The target is a DUF4253 domain-containing protein from Herpetosiphon, possibly just one domain of it, and the binder is an 83-residue minibinder.

Target sequence: MSSIQQICVLLPSSSVSQWTEDLAALGFMPDPIAQQRQAFGMIKVLDPAQSESVGVYLGERMEVWHGDHPALYEQITTRLGTDQWTAFVVVFAYHPWADQETLMLLRWVAQHYPSYAVVTQYHHLLEPSDVAALDPAMFYWGDNPWDDDDE

Starting binder: LLYLMAHKSKIFSILKAGVKAGDDDKGVKAVLDFVQKKGFSLNDKEDRQEIIEALQMMKNMMSDKRAGVKKIIDKIISTLKNL

The predicted pose of the binder on its target:
Amino acid sequence: MSSIQQICVLLPSSSVSQWTEDLAALGFMPDPIAQQRQAFGMIKVLDPAQSESVGVYLGERMEVWHGDHPALYEQITTRLGTDQWTAFVVVFAYHPWADQETLMLLRWVAQHYPSYAVVTQYHHLLEPSDVAALDPAMFYWGDNPWDDDDE
Amino acid sequence: LLYLMAHKSKIFSILKAGVKAGDDDKGVKAVLDFVQKKGFSLNDKEDRQEIIEALQMMKNMMSDKRAGVKKIIDKIISTLKNL
């Protein structure tokens, strides 16, 4: 049974170098799998025996979001005040330690970034007050597309 | 595994497009092209296995109502196993 969850952190592209430094300071290290593919990836292993990890990867480019989710794209652009933003996907196991690590990462973003957006894996744009509440139930807000049918 | 799963929404979008077009082979090719663009080599057994594991996890997230998407996933997995 899959226990891997995700949440997206959207930042102005001008914030990306700071984001990389912050992840390193928070104990994330380059993910060898992403490094082998010459791609951005930072991972924090919480329990190697249980494969508990939180990973942060570069998400799809802005034009993909615009094409696939145009209303959401416009909401993000408005929230950030720019159409030059970068999506990062936080991927984590459904387990209390990984959930809490992810919540602490979101708290860090909310405290240290003047402009940010957080979007659930079901494409629900969270309000800053929702992020500040640090309730893990917010990871699951939105319409789950995996339960719909093909026809 | 986490790296490829970070792209599950895009892979899902590609799979849905294949189902809508009624062209499973186009869906297979588009997903394989995408993962290669993300740095995976179809000539590398470990890369093929990682792609298979990610697709199996995605399939396990889907309800039985996603039969069309699951069918294309199965074709991709079979293709990778026969390489």
């Amino acid at each position: 049974m899959s226990s891997i969850q995700q949440i997206c952190v959207l930042l102005p592209s001008s914030s990306v170098s700071q984001w990389t430094e912050d992840l390193a300071a928070l104990g994330f290290m380059p993910d060898p799998i992403a490094q082998q593919r010459q791609a951005f990836g930072m991972i924090k292993v919480l329990d190697p025996a249980q494969s508990e990890s939180v990973g942060v990867y570069l998400g799809e480019r802005m034009e993909v979001w615009h094409g696939d989710h145009p209303a959401l794209y416009e909401q993000i652009t408005t929230r950030l005040g720019t159409d030059q933003w970068t999506a990062f996907v936080v991927v984590f196991a459904y387990h209390p330690w990984a959930d809490q690590e992810t919540l602490m990462l979101l708290r860090w973003v909310a405290q240290h970034y003047p402009s940010y957006a957080v979007v659930t894996q079901y494409h629900h744009l969270l309000e800053p007050s929702d992020v500040a509440a640090l309730d893990p139930a917010m990871f699951y807000w939105g319409d789950n597309p995996w339960d719909d049918d093909d026809e | 595994l986490l790296y490829l799963m970070a792209h599950k929404s895009k892979i899902f979008s590609i799979l849905k497009a294949g189902v809508k077009a009624g062209d499973d082979d186009k869906g297979v090719k588009a997903v394989l092209d995408f993962v290669q663009k993300k740095g995976f080599s179809l000539n590398d057994k470990e890369d093929r296995q990682e792609i298979i594991e990610a697709l199996q996890m995605m399939k396990n997230m889907m309800s039985d109502k996603r039969a069309g998407v699951k069918k294309i996933i199965d074709k991709i997995i079979s293709t990778l196993k026969n390489l």

The target's site includes a mostly hydrophobic strand surface (I4, Y57, V89, V91), a helix bearing R37, and W146, which leads into an acidic tail (D147 to E151). All structures and shifts in binding here come from computation, with nothing measured. Each round changes binder residues in the reference, the best design so far.

## Round 1

Problem: Binder loop residue K65 touches target D149 and D150, and A67 hydrogen-bonds to D150 through its backbone. What do K65D and A67Q do?

Solution: The predicted effect is negative. Q67 has no steady contact, and D65 sits near target D149, where like charges probably repel.

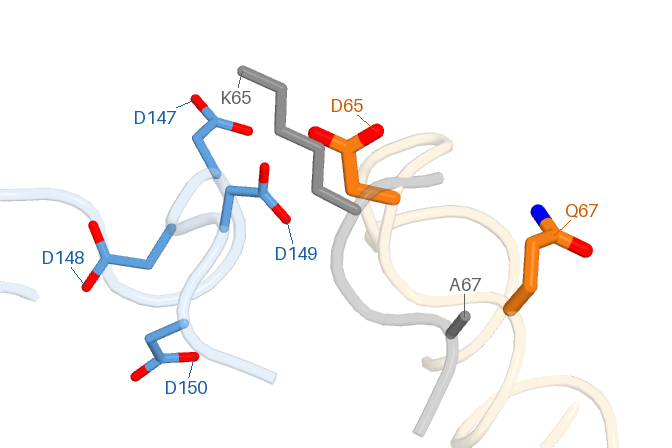
K65D and A67Q beside target D147 to D150, with old side chains gray, new ones orange and target residues blue. In every panel, a dashed line is a polar contact in that particular model; the discussion ignores those that don't recur across predictions.

## Round 2

Problem: Binder F40 packs against target R37, while the backbone of V69 bonds to target D150. Do F40E and V69R help?

Solution: The variant scores far below the reference. It cannot be placed reliably on the target, so although the new charges look complementary, no contacts explain the result.

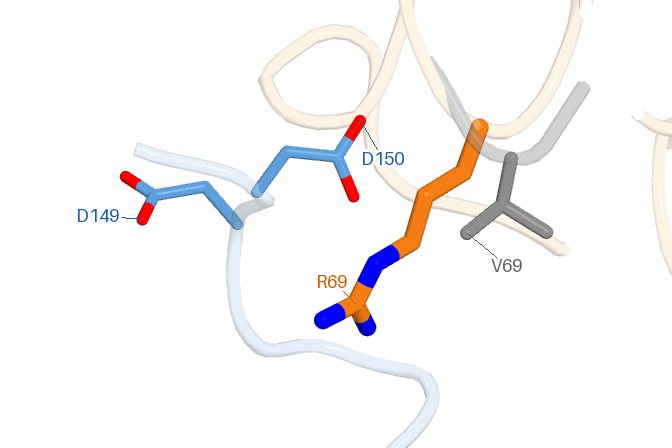
V69R near target D149 and D150, with the variant laid onto the earlier design's pose.

## Round 3

Problem: In the binder's third helix, D47 forms a salt bridge with target R37. How does D47Y fare?

Solution: It is predicted to bind worse. Tyrosine only grazes target Q36 and R37, so the lost charge pair is the likely cost.

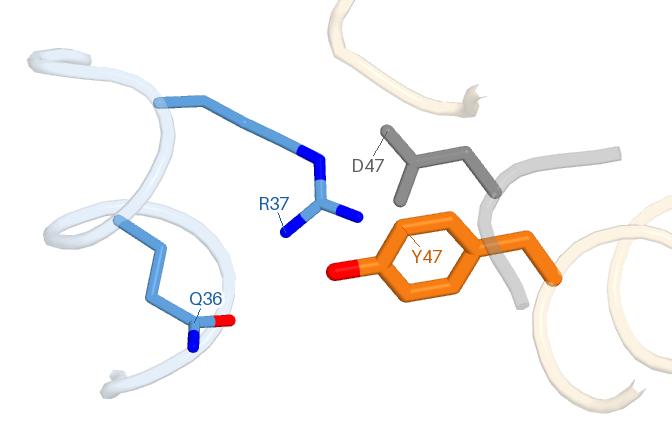
D47Y with target Q36 and R37.

## Round 4

Problem: Binder loop residue R66 bonds to the backbone of target P145 and D148 and pairs with D150. What follows from R66F?

Solution: The modelled interface deteriorates. Phenylalanine packs against target W146, which apparently cannot make up for arginine's charge and hydrogen bonds.

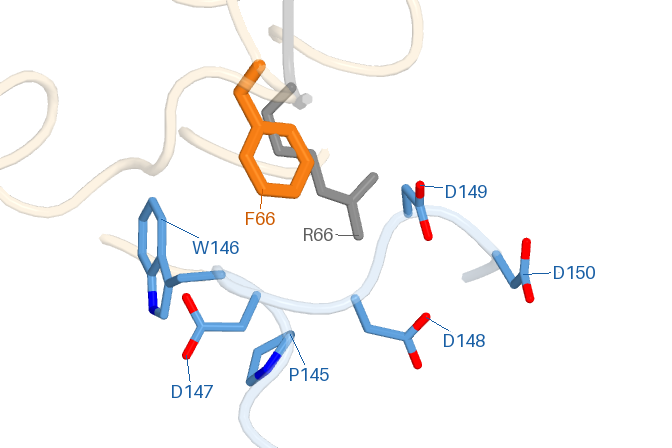
R66F with target P145 to D150.

## Round 5

Problem: Binder N60 has no steady partner, and M62 rests against target W146. What about N60Y with M62L?

Solution: The pair is predicted to be advantageous and enters the reference. Y60 reaches target M1, while L62 keeps the W146 contact. Added hydrophobic packing may explain the gain, though neither change is tested alone.

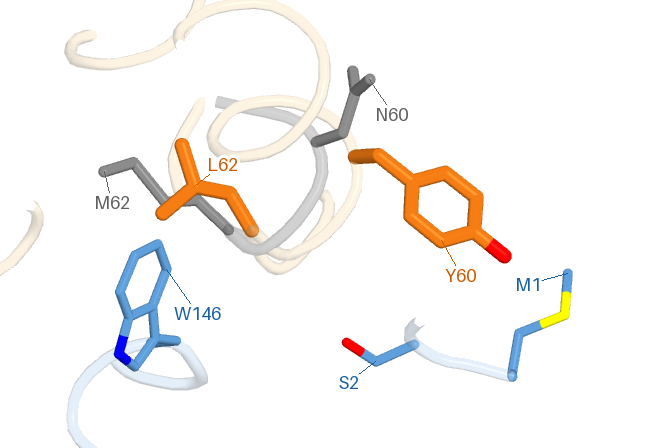
N60Y and M62L with target M1, S2 and W146.

## Round 6

Problem: Binder M57 packs against target I4, and L62 against W146. How do M57K and L62V compare?

Solution: They score below the reference. K57 merely brushes target S2, and the shorter V62 loses steady contact. Both hydrophobic patches appear less well covered.

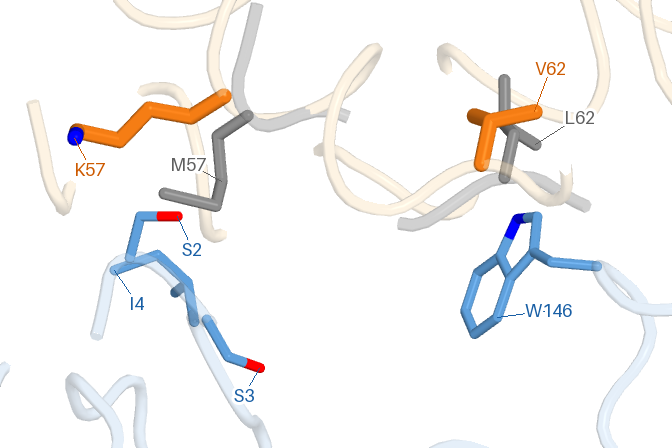
M57K and L62V with target S2 to I4 and W146.

## Round 7

Problem: In the binder's first helix, L2 nestles among target I4, I43, S53, V54, Y57 and V91, while K65 touches D149. What do L2I and K65N bring?

Solution: The predicted effect is strongly negative. No dependable binding arrangement emerges, leaving the cause unclear.

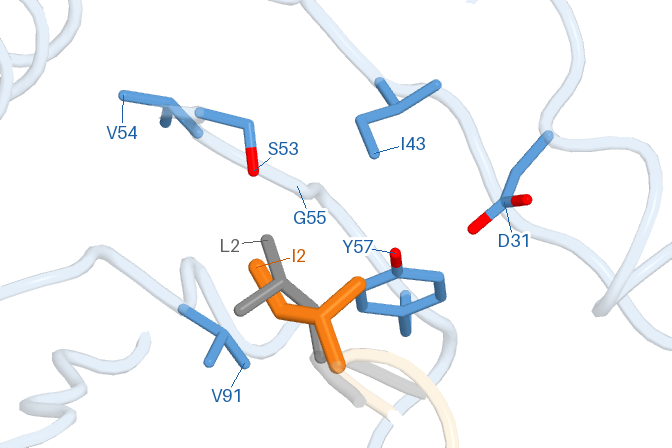
L2I with target I43, S53, V54, Y57 and V91.

## Round 8

Problem: Suppose the same L2I comes with A67I, at a residue whose backbone bonds to target D150. What happens then?

Solution: This variant is predicted to bind worse. I67 keeps the backbone bond, but I2 touches only target Y57 and V91. Isoleucine, branching closer to the backbone, may fit this surface less well than leucine.

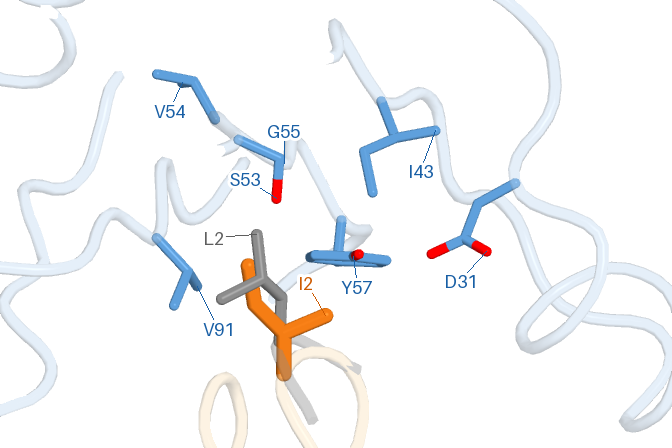
L2I among target I43, S53, V54, Y57 and V91.

## Round 9

Problem: Binder S9 lacks a steady contact, and F40 lies against target R37. What is the effect of S9E and F40W?

Solution: The modelled interface improves, and both changes are kept. E9 lightly touches target Q6 and H123, and W40 packs against R37. A larger ring may suit arginine's flat, charged end, but the two contributions cannot be separated.

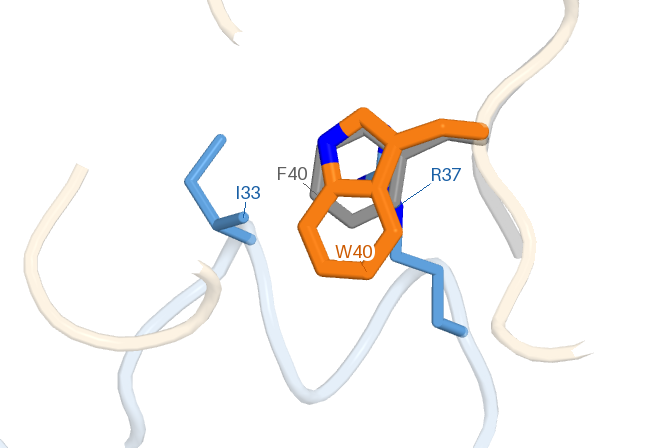
F40W with target I33 and R37.

## Round 10

Problem: With binder E9 near target Q6 and H123, and W40 against R37, how do E9K and W40F fare?

Solution: They are predicted to be damaging. K9 bonds to the backbone of target Q121 and F40 packs against I33 and R37, but binder K8 loses its own Q121 bond. The reversed charge or the smaller ring could be responsible.

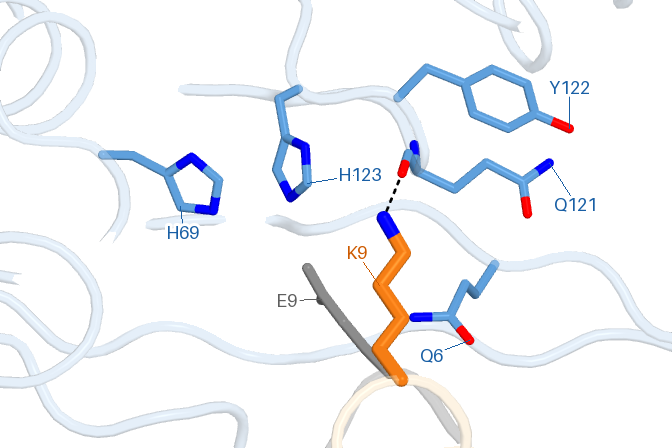
E9K with target Q6, H69 and Q121 to H123.

## Round 11

Problem: Binder Q56 has no steady partner, and Y60 now only skims target M1 and S3. What do Q56H and Y60F do?

Solution: They are predicted to be tolerated, scoring about level, and the reference stays. Neither new residue makes steady contact, suggesting that these positions are peripheral.

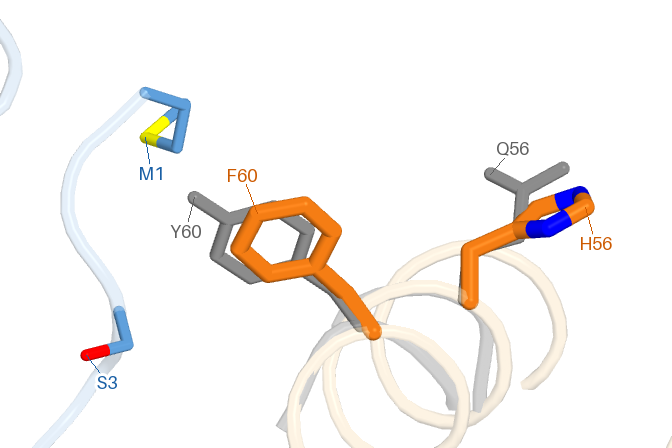
Y60F and Q56H with target M1 and S3.

## Round 12

Problem: Binder W40 packs against target R37, and M57 against M1 and I4. What comes of W40N with M57R?

Solution: The predicted effect is negative. N40 hydrogen-bonds to target R37, while R57 keeps the packing and adds bonds to S2. These bonds may not repay the loss of an aromatic ring and the placing of a charge beside I4.

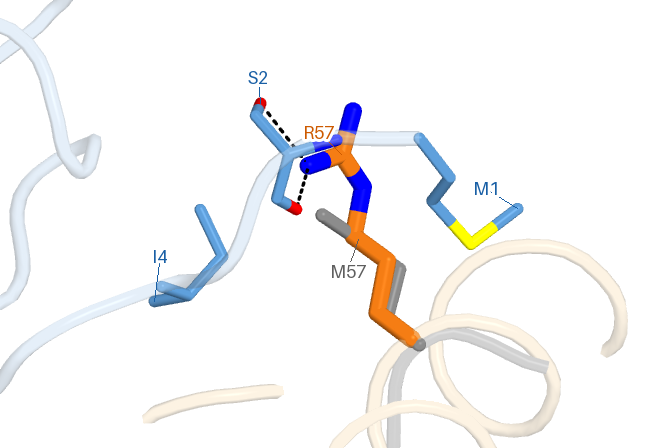
M57R with target M1, S2 and I4.

## Round 13

Problem: Binder M5 contacts target I4, and K65 contacts D149. How does the design respond to M5N and K65L?

Solution: It is predicted to bind far worse, and its position on the target becomes uncertain. Losing a hydrophobic partner for I4 or a positive charge by the tail could matter, but there are no contacts to confirm either.

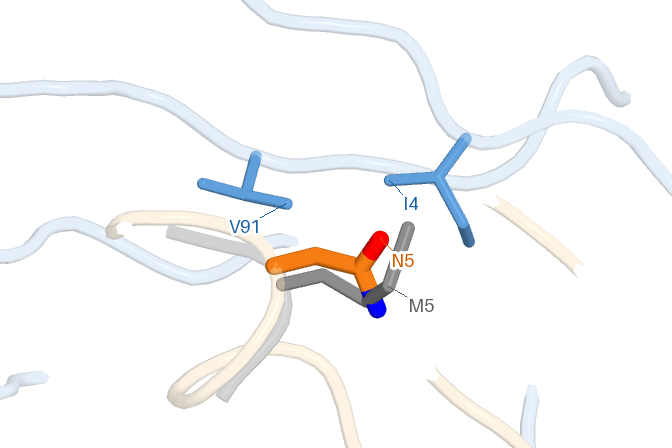
M5N with target I4 and V91.

## Round 14

Problem: Binder L62 packs against target W146, and R66 makes several bonds to the acidic tail. What about L62N and R66M?

Solution: The modelled interface deteriorates. N62 scarcely reaches target W146, and M66 packs against W146 and D150 without arginine's bonds. Each side chain seems less suited to its surroundings.

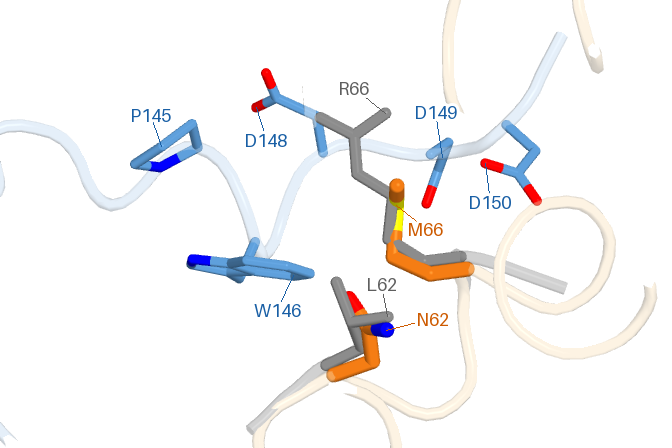
R66M and L62N with target P145, W146 and D148 to D150.

## Round 15

Problem: Binder R66 pairs with target D150, which also bonds to the backbone of A67. What do R66Y and A67V do?

Solution: The variant scores far below the reference. Y66 bonds to the backbone of target P145 and packs against W146, but binder positions 66 to 68 all lose D150. A looser hold on the tail is the likely reason.

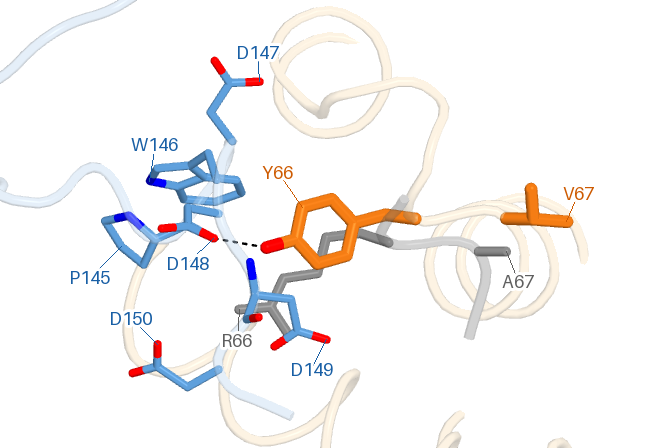
R66Y and A67V with target P145 to D150.

## Round 16

Problem: Binder L2 sits on the target's strands, and E9 lies near target Q6 and H123. How do L2K and E9S fare?

Solution: They are predicted to be severely damaging. K2 keeps most of the packing and bonds to target S53, while S9 just grazes Q121. Burying a charge among hydrophobic residues is probably costly, though losing glutamate may contribute.

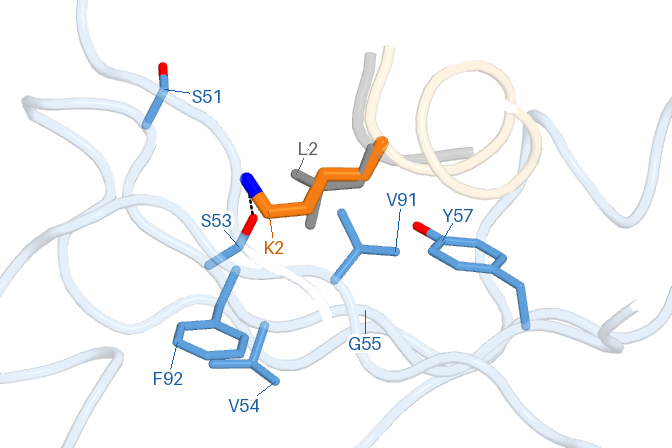
L2K with target S53, V54, Y57 and V91.

## Round 17

Problem: Binder Y3 packs against target I33, A34, R37, A39 and Y57. What does Y3L do?

Solution: It is predicted to bind worse. Leucine misses target A39, and binder G39 loses a backbone bond to R37. The broader ring probably fills this space more fully.

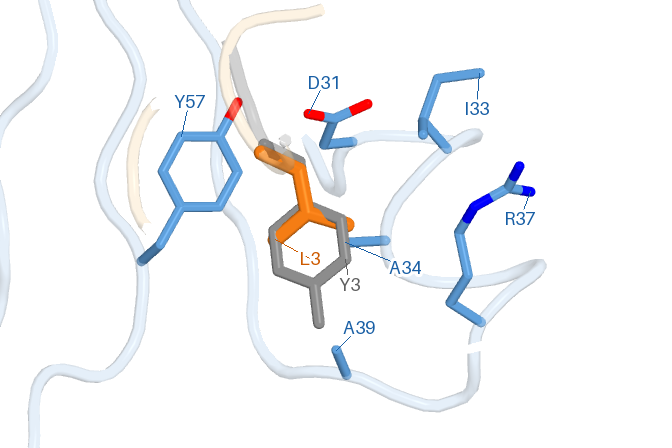
Y3L with target I33, A34, R37, A39 and Y57.

## Round 18

Problem: In the binder's first helix, F12 rests against target P145 and W146. What is the effect of F12N?

Solution: The predicted effect is negative. N12 touches only W146, and binder S63 loses its backbone bond to that residue. A small polar side chain likely supports these two rings poorly.

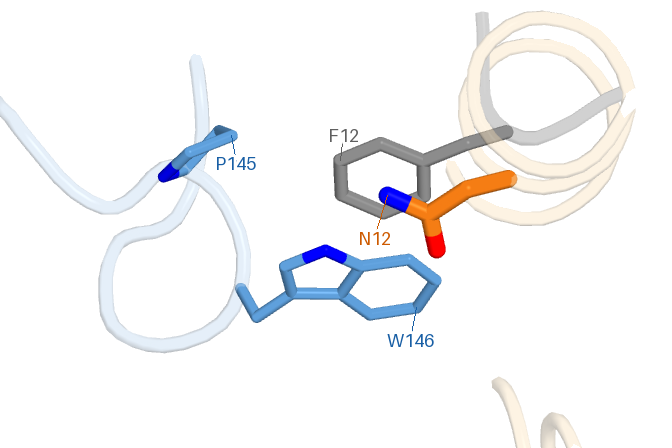
F12N with target P145 and W146.

## Round 19

Problem: In the binder's third helix, M61 lightly touches target S3, I4 and W146. What follows from M61Q?

Solution: The modelled interface improves greatly, and the change is kept. Q61 hydrogen-bonds to the backbone of target I4, which methionine's side chain is ill equipped to do. Binder M5 and A6 gain backbone bonds to target Q6 and R61, while K8 loses its bonds, suggesting that the first helix settles differently.

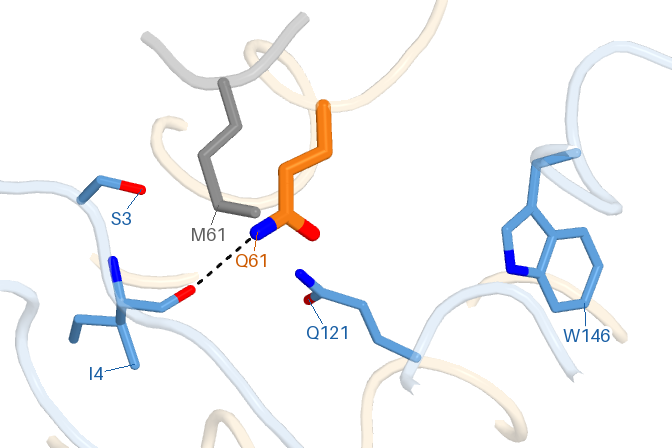
M61Q with target S3, I4, Q121 and W146.

## What the target wants

The best design carries S9E, F40W, N60Y, M61Q and M62L. It scores far above the start, with a confidently predicted interface.

Final binder: LLYLMAHKEKIFSILKAGVKAGDDDKGVKAVLDFVQKKGWSLNDKEDRQEIIEALQMMKYQLSDKRAGVKKIIDKIISTLKNL

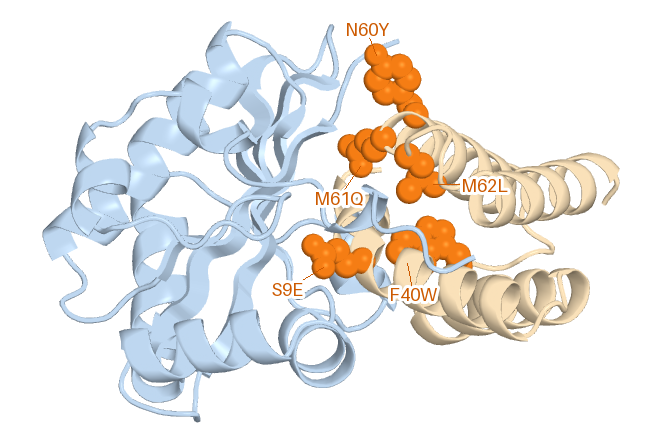
The final complex, with the target pale blue, the binder pale orange and side chains that differ from the start as orange spheres.

The predictions favor hydrophobic packing from binder L2, M5 and M57 on the target's strands, and an aromatic Y3 between target I33, R37 and Y57. Target R37 suits an acid at binder position 47 and probably a large ring at 40, while target W146 suits binder F12 and L62.

Polar side chains are favored where they find specific partners. The clearest case is binder Q61, bonding to the backbone of target I4. Binder E9 ends up pairing with target R61 and bonding to W65 and H123, though it is never tested alone. Binder R66 bonds to the backbone of target W146 and D148, even though the final model lacks the earlier D150 contacts.

The predictions argue against charges on the hydrophobic strands, smaller side chains beside target W146, and removing the positive charges at binder positions 65 and 66. Much of this evidence comes from paired changes, so it is firmest for binder positions 3, 12, 47, 61 and 66, each changed on its own.